Designing a binder for nicotinamide-nucleotide adenylyltransferase

The target is nicotinamide-nucleotide adenylyltransferase from Thermoplasmata: MNALFIGRFQPFHLGHMHVIKQNFNLFKLLYIGIGSSQYSNTFENPFSFAERETMIKAALNDEGINNYSIVAIPDIHNPPKWVDHIISIINDSIELITNNSETAELFKKKGFNVHKDGLYKKQRFSGQEIRERMRCNKPWNELVHPKVYEYLCSIDAEQRLKSI

The starting binder is an 81-residue miniprotein: QLLPFDTPEQRAEARRVYRKLSLEEFAAYIKAVEDDEDLANMRRLFDRFGIDFDKYDRQQIAYILWDILFFGDDDDFSDRR

The predicted pose of the binder on its target:
């Protein structure tokens, strides 16, 4: 059975990593759907699809996790059609991994099983918090995988966040 | 009048209140908004995501606002909203 894990990954952080580490051995293939894939260089979506893909690959390859496939999921801004949009992109049988109750309900209505990710300290791992720390020169290195930190530094991520 | 949503705390409260509505009920509510301050609040929120408020009709604006309120602050595992 294959799984689907959807996120914005702005940036990819240790909360995301924990979900993947908890689940990658339970499924044959883990689809990692990068949502809002058409947006970049905005206040809420600073990193491009390609940059987010690079973050995820850097972390997962370093951890020896290989059973994944990264997929772009552009926003269509149409909640009633969103699950069908996902189905047409993935074109595979999947179980959804999510802790978002609205997302879970939409997929359940279409007949998909939902695997609720049990988790991790939500107060510590949030893309919004990491982005705020970048803007304010507060430490954020411990909130992401070391390979993600290395990559984000290499593209001067803090300067980008301050300039947007 | 629309609940404010400039801050994460305000968006969390808006989610709590508006979750009681169906999408269709929410869309009807947004389509009825005429107050200039409420419209400006929606425009500010859209700008943060790089979404052109003026490109869309009111039905589409309602859909976009719904997505932002229920999915936009969350990186998919945090229930902080």
């Amino acid at each position: 059975m294959n799984a689907l894990f959807i996120g914005r990954f702005q940036p990819f952080h240790l909360g995301h990593m924990h979900v993947i580490k908890q689940n990658f051995n339970l499924f044959k293939l883990l689809y990692i759907g990068i949502g809002s894939s058409q947006y970049s260089n905005t206040f809420e979506n600073p990193f491009s699809f390609a940059e987010r893909e690079t973050m995820i690959k850097a972390a997962l390859n370093d951890e020896g996790i290989n059973n994944y496939s990264i997929v772009a999921i552009p926003d269509i801004h149409n909640p009633p059609k969103w699950v069908d949009h996902i189905i047409s992109i993935i074109n595979d049988s999947i179980e959804l991994i999510t802790n978002n109750s609205e997302t879970a309900e939409l997929f359940k209505k279409k007949g998909f099983n939902v695997h609720k990710d049990g988790l991790y300290k939500k107060q510590r791992f949030s893309g919004q918090e990491i982005r705020e720390r970048m803007r304010c020169n507060k430490p954020w290195n411990e909130l992401v995988h070391p390979k993600v930190y290395e990559y984000l530094c290499s593209i001067d991520a803090e300067q980008r966040l301050k300039s947007i | 009048q629309l609940l404010p949503f400039d801050t994460p705390e305000q968006r969390a409260e808006a989610r709590r209140v508006y979750r009681k509505l169906s999408l269709e009920e929410f869309a009807a509510y947004i389509k009825a908004v005429e107050d200039d301050e409420d419209l400006a609040n929606m425009r500010r929120l859209f700008d943060r995501f790089g979404i052109d408020f003026d490109k869309y009709d009111r039905q589409q604006i309602a859909y976009i606002l719904w997505d932002i309120l229920f999915f936009g602050d969350d990186d998919d595992f945090s229930d902080r909203r």

All structures and binding outcomes here are computed predictions, untested by experiment.

Does I64T/F71M improve or worsen the starting binder's predicted binding? It improves it. On the binder's fourth helix, I64 rests against target H77, whereas T64 hydrogen-bonds to it. F71 lies against target N100, E102 and T103, while the more flexible M71 keeps only E102. Either edit could be responsible. This design becomes the baseline, the best so far, on which further edits are made.

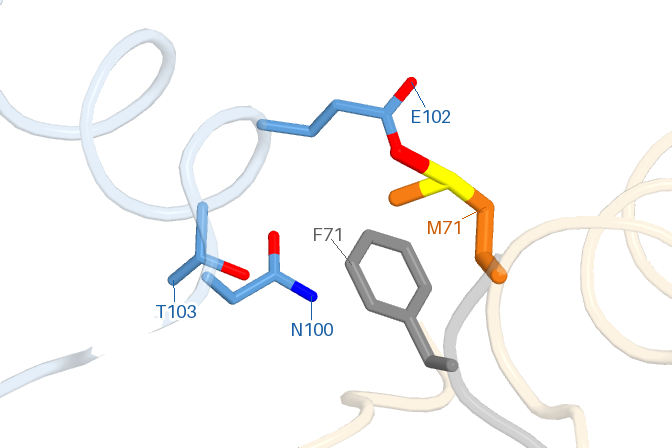
F71M near target N100, E102 and T103, with the old side chain gray, the new one orange and target residues blue. These views use one predicted model apiece and draw its polar contacts as dashes; only those that persist from model to model count as bonds in the text.

How would binding shift if the baseline took on Y63I/F77I? It would probably weaken sharply. Y63, on helix 4, covers target P79 and P80, while F77, in the tail, contacts target F5, V19, N99 and Y120. With both rings gone, the binder has no reliable placement. Isoleucine may be too small for one or both sites.

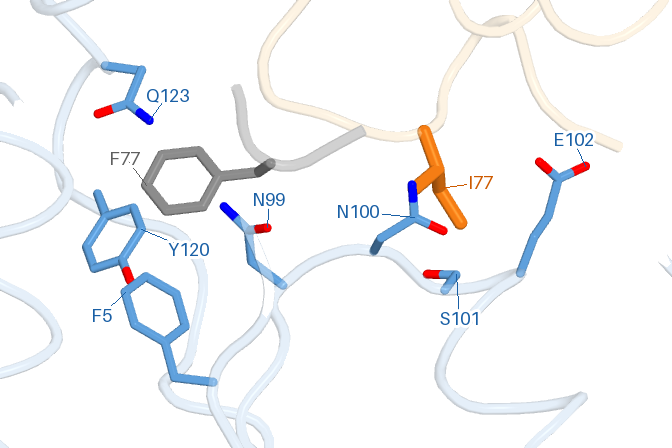
F77I overlaid on the baseline pose, near target F5, N99 and Y120.

Is the baseline improved by D67E/D75E? It appears so. Binder D67 only grazes target P79, but the longer E67 lies against target H77 and P79 and hydrogen-bonds to the N78 backbone. In the tail, E75 brushes target N100. The binder shifts, bringing its P8 and R11 onto target Q128 and its L23 onto P79. The extra reach at 67 may help, though it is not tested alone. Both edits join the baseline.

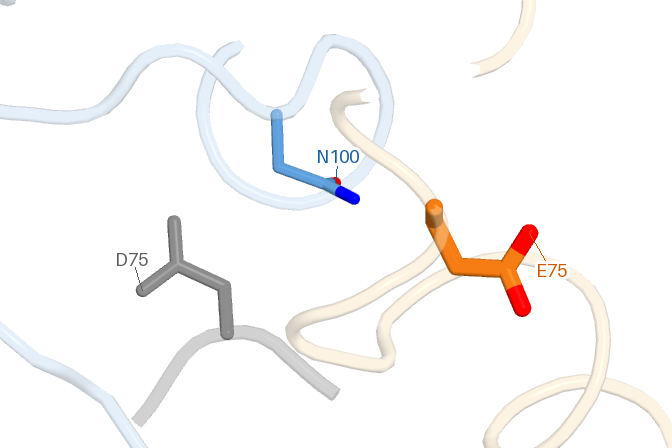
D75E near target N100, with the old binder overlaid on the new pose.

Does L23N/E67Q help or hurt predicted binding? It hurts badly, leaving no dependable docking. L23, on helix 2, sits against target P79 and P80, and polar asparagine is presumably a poor partner for those nonpolar rings. Q67 keeps glutamate's length without its charge, and its share of the loss is unknown.

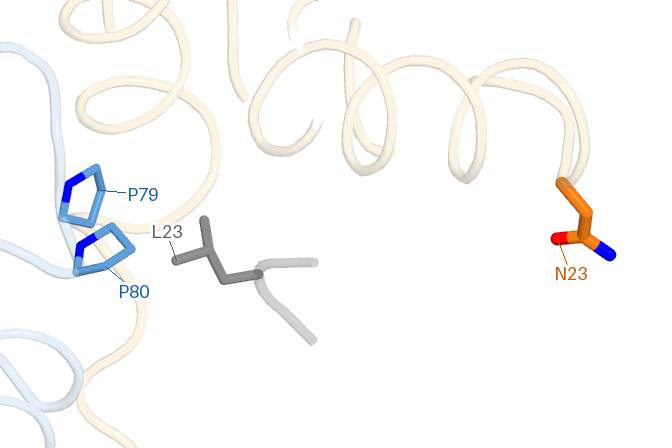
L23N overlaid on the baseline pose, near target P79 and P80.

How would binding respond to Y63V/T64Q? It would likely weaken greatly. Binder Y63 spans target N78, P79 and P80, and T64 hydrogen-bonds to target H77, but the edited binder finds no convincing position. Both replacements of Y63 accompany this result, suggesting that its broad ring matters, although each comes with another edit.

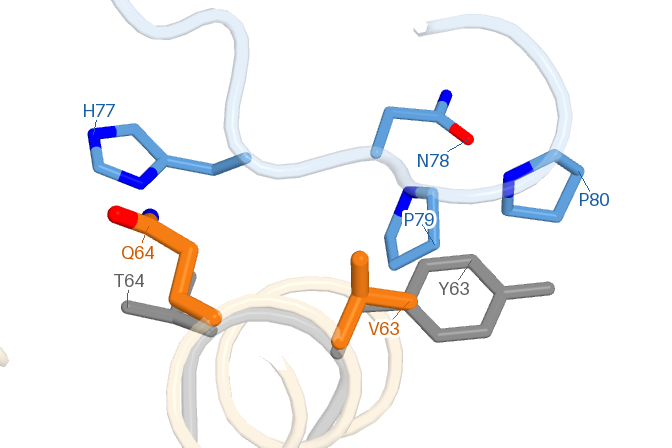
Y63V/T64Q overlaid on the baseline pose, near target H77, N78, P79 and P80.

Is the binder improved by P4G/A40G? It appears not; predicted binding is far worse, with no trustworthy placement. Neither P4, in the opening loop, nor A40, in helix 3, steadily touches the target, so contacts offer no explanation. Glycine frees the backbone and favors helices poorly, so the fold may loosen.

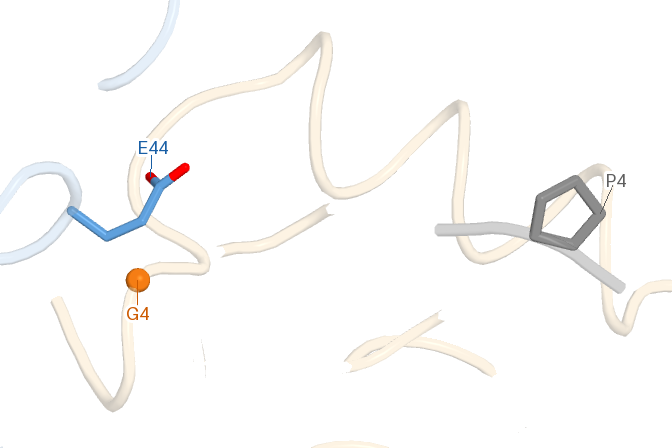
P4G overlaid on the baseline pose, with target E44.

Does F49L/E67Y raise or lower predicted affinity? It lowers it steeply. On helix 3, L49 still meets target E44 but lacks F49's backbone hydrogen bond to target N45. Y67 only skims target P79, giving up E67's contacts with H77 and N78, perhaps because the ring is too bulky. Binder D73 also leaves target G7 and R8.

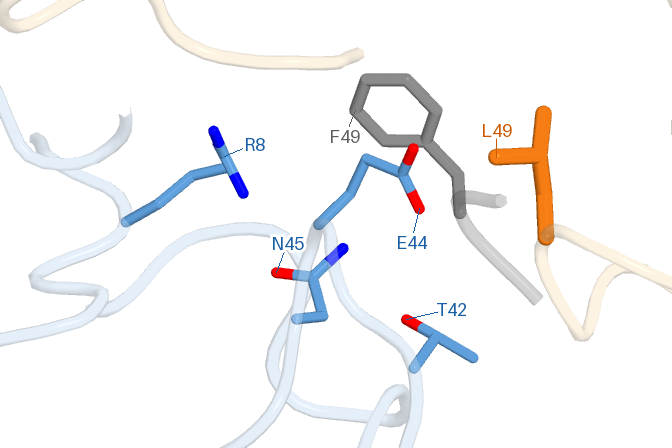
F49L near target R8, T42, E44 and N45.

What would F49Y/F77G do to binding? It would likely weaken it. Y49 preserves F49's contacts with target E44 and N45. Binder F77 now only brushes target K121, K122, Q123 and F125, and G77 only brushes N100. Still, the binder moves, losing its contacts with target Q128 and that of its L23 with P79. A looser tail is one possible cause.

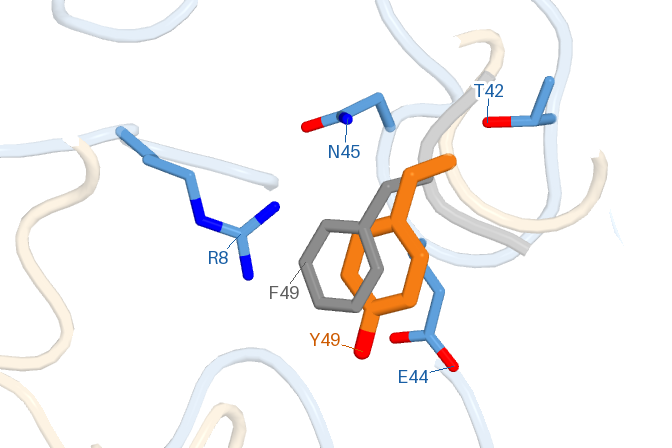
F49Y near target R8, T42, E44 and N45.

Does the binder benefit from R48N/M71Q? It appears not; predicted binding falls a long way. R48, on helix 3, lies along target F43 and E44 and forms a salt bridge with E44. Short, neutral N48 keeps only backbone bonds to target T42 and E44. M71, by now against target W82 and L106, becomes a glutamine that hydrogen-bonds to target N100 and E102. The binder shifts, and the new bonds seemingly cannot replace the lost charge pair and nonpolar contact.

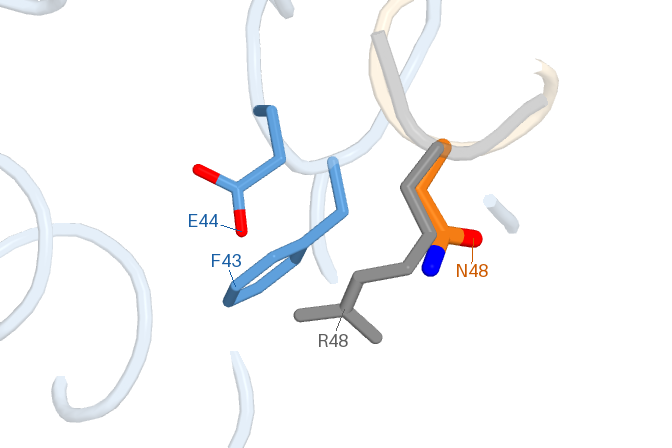
R48N near target F43 and E44.

Is predicted binding better or worse with D76P/F77D? It is much worse. In the tail, P76 trades D76's hydrogen bond to the target N100 backbone for contact with target S126, and D77 bonds to target H13. The binder shifts off target Q128, and its D73 comes near the likewise negative target E44. Proline's rigidity or the missing ring may redirect the tail.

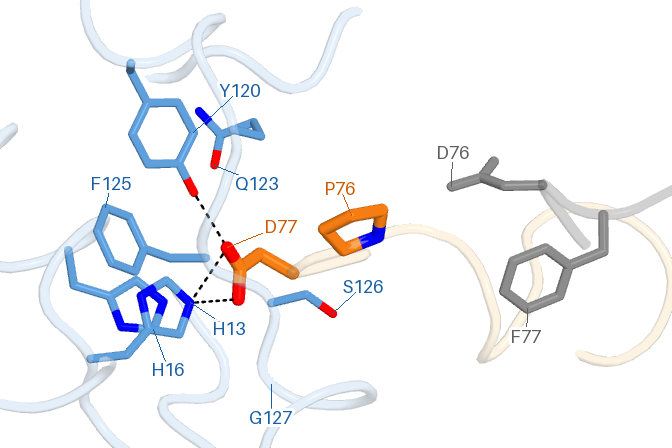
D76P/F77D near target H13, H16 and S126, with the old binder overlaid on the new pose.

How would binding change with G50A/T64R? It would probably weaken. R64 still touches and hydrogen-bonds to target H77, while loop residue A50 loses G50's faint contact with target Y39 and T42. The binder shifts, and its R48 and F49 lose backbone bonds to target E44 and N45. The loop may need glycine's freedom to turn, or arginine may crowd the site.

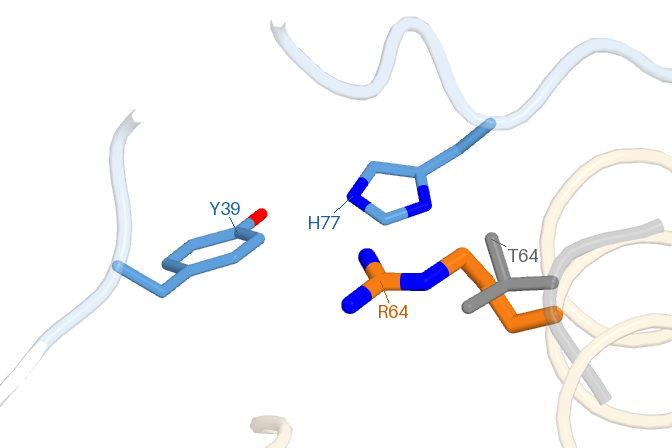
T64R near target Y39 and H77.

Is the baseline improved by T64V/E67I? It appears not; predicted binding hardly changes. V64 still rests on target H77, and I67 on target H77 and P79, though both hydrogen bonds disappear. This suggests that a snug fit here can serve as well as polar bonding. The baseline keeps T64 and E67.

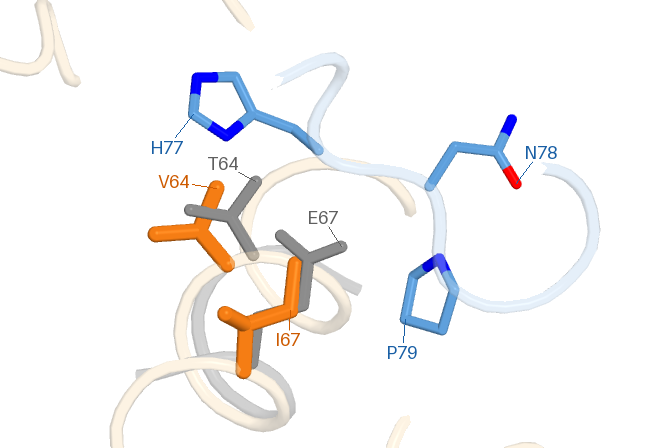
T64V/E67I near target H77, N78 and P79.

Does Q60T/S78D improve or worsen predicted binding? It improves it. On helix 4, T60 grazes target H77 just as Q60 does, and neither S78 nor D78 in the tail makes lasting contact. Binder R48 even approaches the likewise positive target R135, so the contacts do not explain the gain. Both edits enter the baseline.

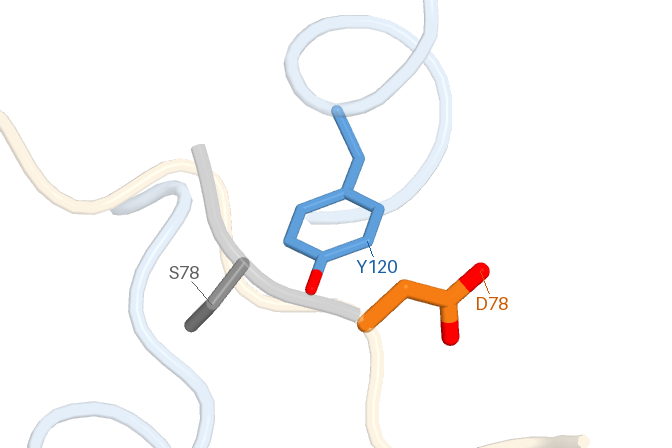
S78D with target Y120, with the old binder overlaid on the new pose.

How would binding shift with G72I/D76S? It would probably stay about level. In the tail, G72 skims target N100 and I72 leans on target R8, while position 76 has no steady partner before or after. Binder W66 and E67 gain hydrogen bonds to target E102 and H77, respectively, but binder R11 loses its bond to target Q128. These changes may offset each other, and the baseline stands.

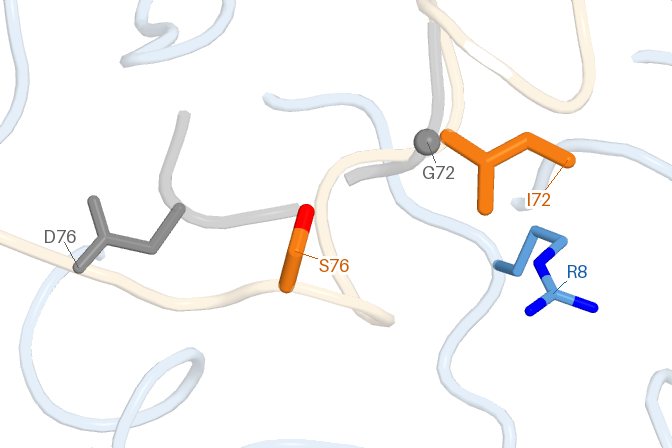
G72I/D76S with target R8, with the old binder overlaid on the new pose.

Does the binder gain from R11K/F49H? It appears not; predicted affinity is about the same. On helix 1, K11 preserves R11's salt bridge to target E44 and hydrogen bond to target Q128. H49 matches F49's contacts with target E44 and N45. A positive charge and a flat ring seem sufficient, and the baseline is unchanged.

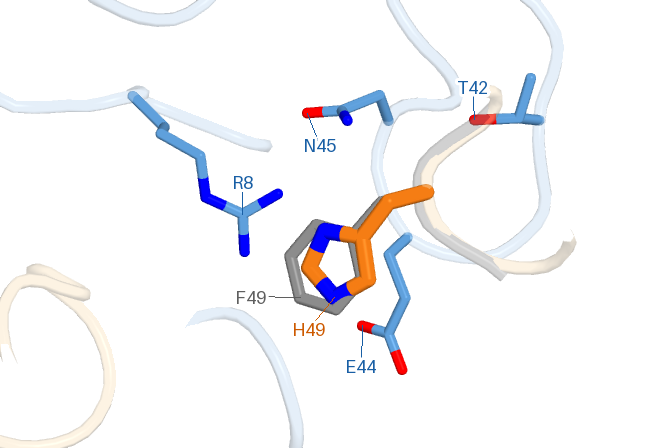
F49H near target R8, T42, E44 and N45.

Does E67Y/R80Q strengthen or weaken predicted binding? It weakens it. Y67 abandons E67's contacts with target H77, N78 and P79 to touch and hydrogen-bond to the target's D75, and the binder shifts. Tail position 80 has no steady contact either way. Both designs with Y67 give up most or all of this site, suggesting that tyrosine fits it poorly.

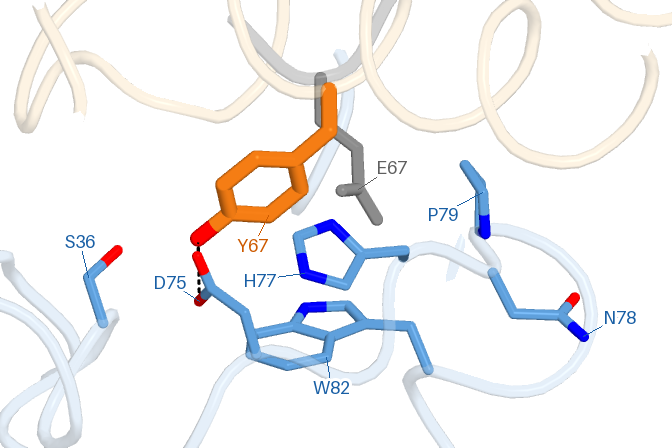
E67Y near target D75, H77, N78 and P79.

The best design carries Q60T/I64T/D67E/F71M/D75E/S78D and is predicted to bind far better than the start: QLLPFDTPEQRAEARRVYRKLSLEEFAAYIKAVEDDEDLANMRRLFDRFGIDFDKYDRQTIAYTLWEILFMGDDEDFDDRR

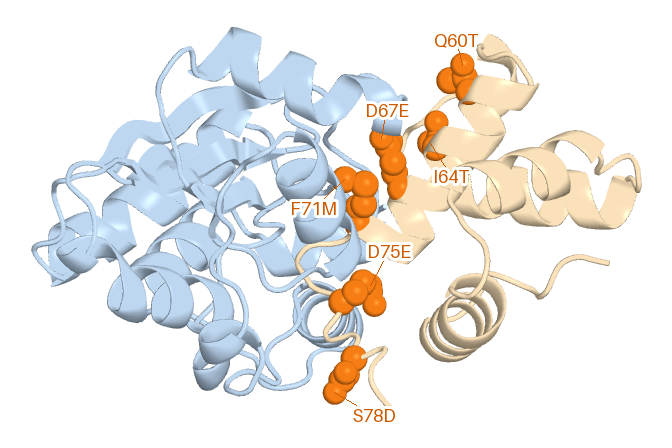
The final complex, with the target pale blue, the binder pale orange and side chains that differ from the start as orange spheres.

The predictions favor close cover of target H77 through P80: nonpolar L23, aromatic Y63 and W66, a compact threonine or valine at binder position 64, and glutamate or isoleucine at 67. Binder M71 supplies nonpolar contact with target W82 and L106. Around target E44, they favor R48, a positive side chain at binder position 11 and phenylalanine or histidine at 49. The acidic tail also joins the interface, with binder D73 bonding to target R8 and H16, and D74 to target H13, G127 and R131, though neither is edited.

The predictions disfavor designs with smaller side chains at binder position 63, polar ones at 23 or 71, a short neutral one at 48, tyrosine at 67, loss of F77 or G50, or glycines at 4 and 40. Every edit comes in a pair, so these preferences remain inferences.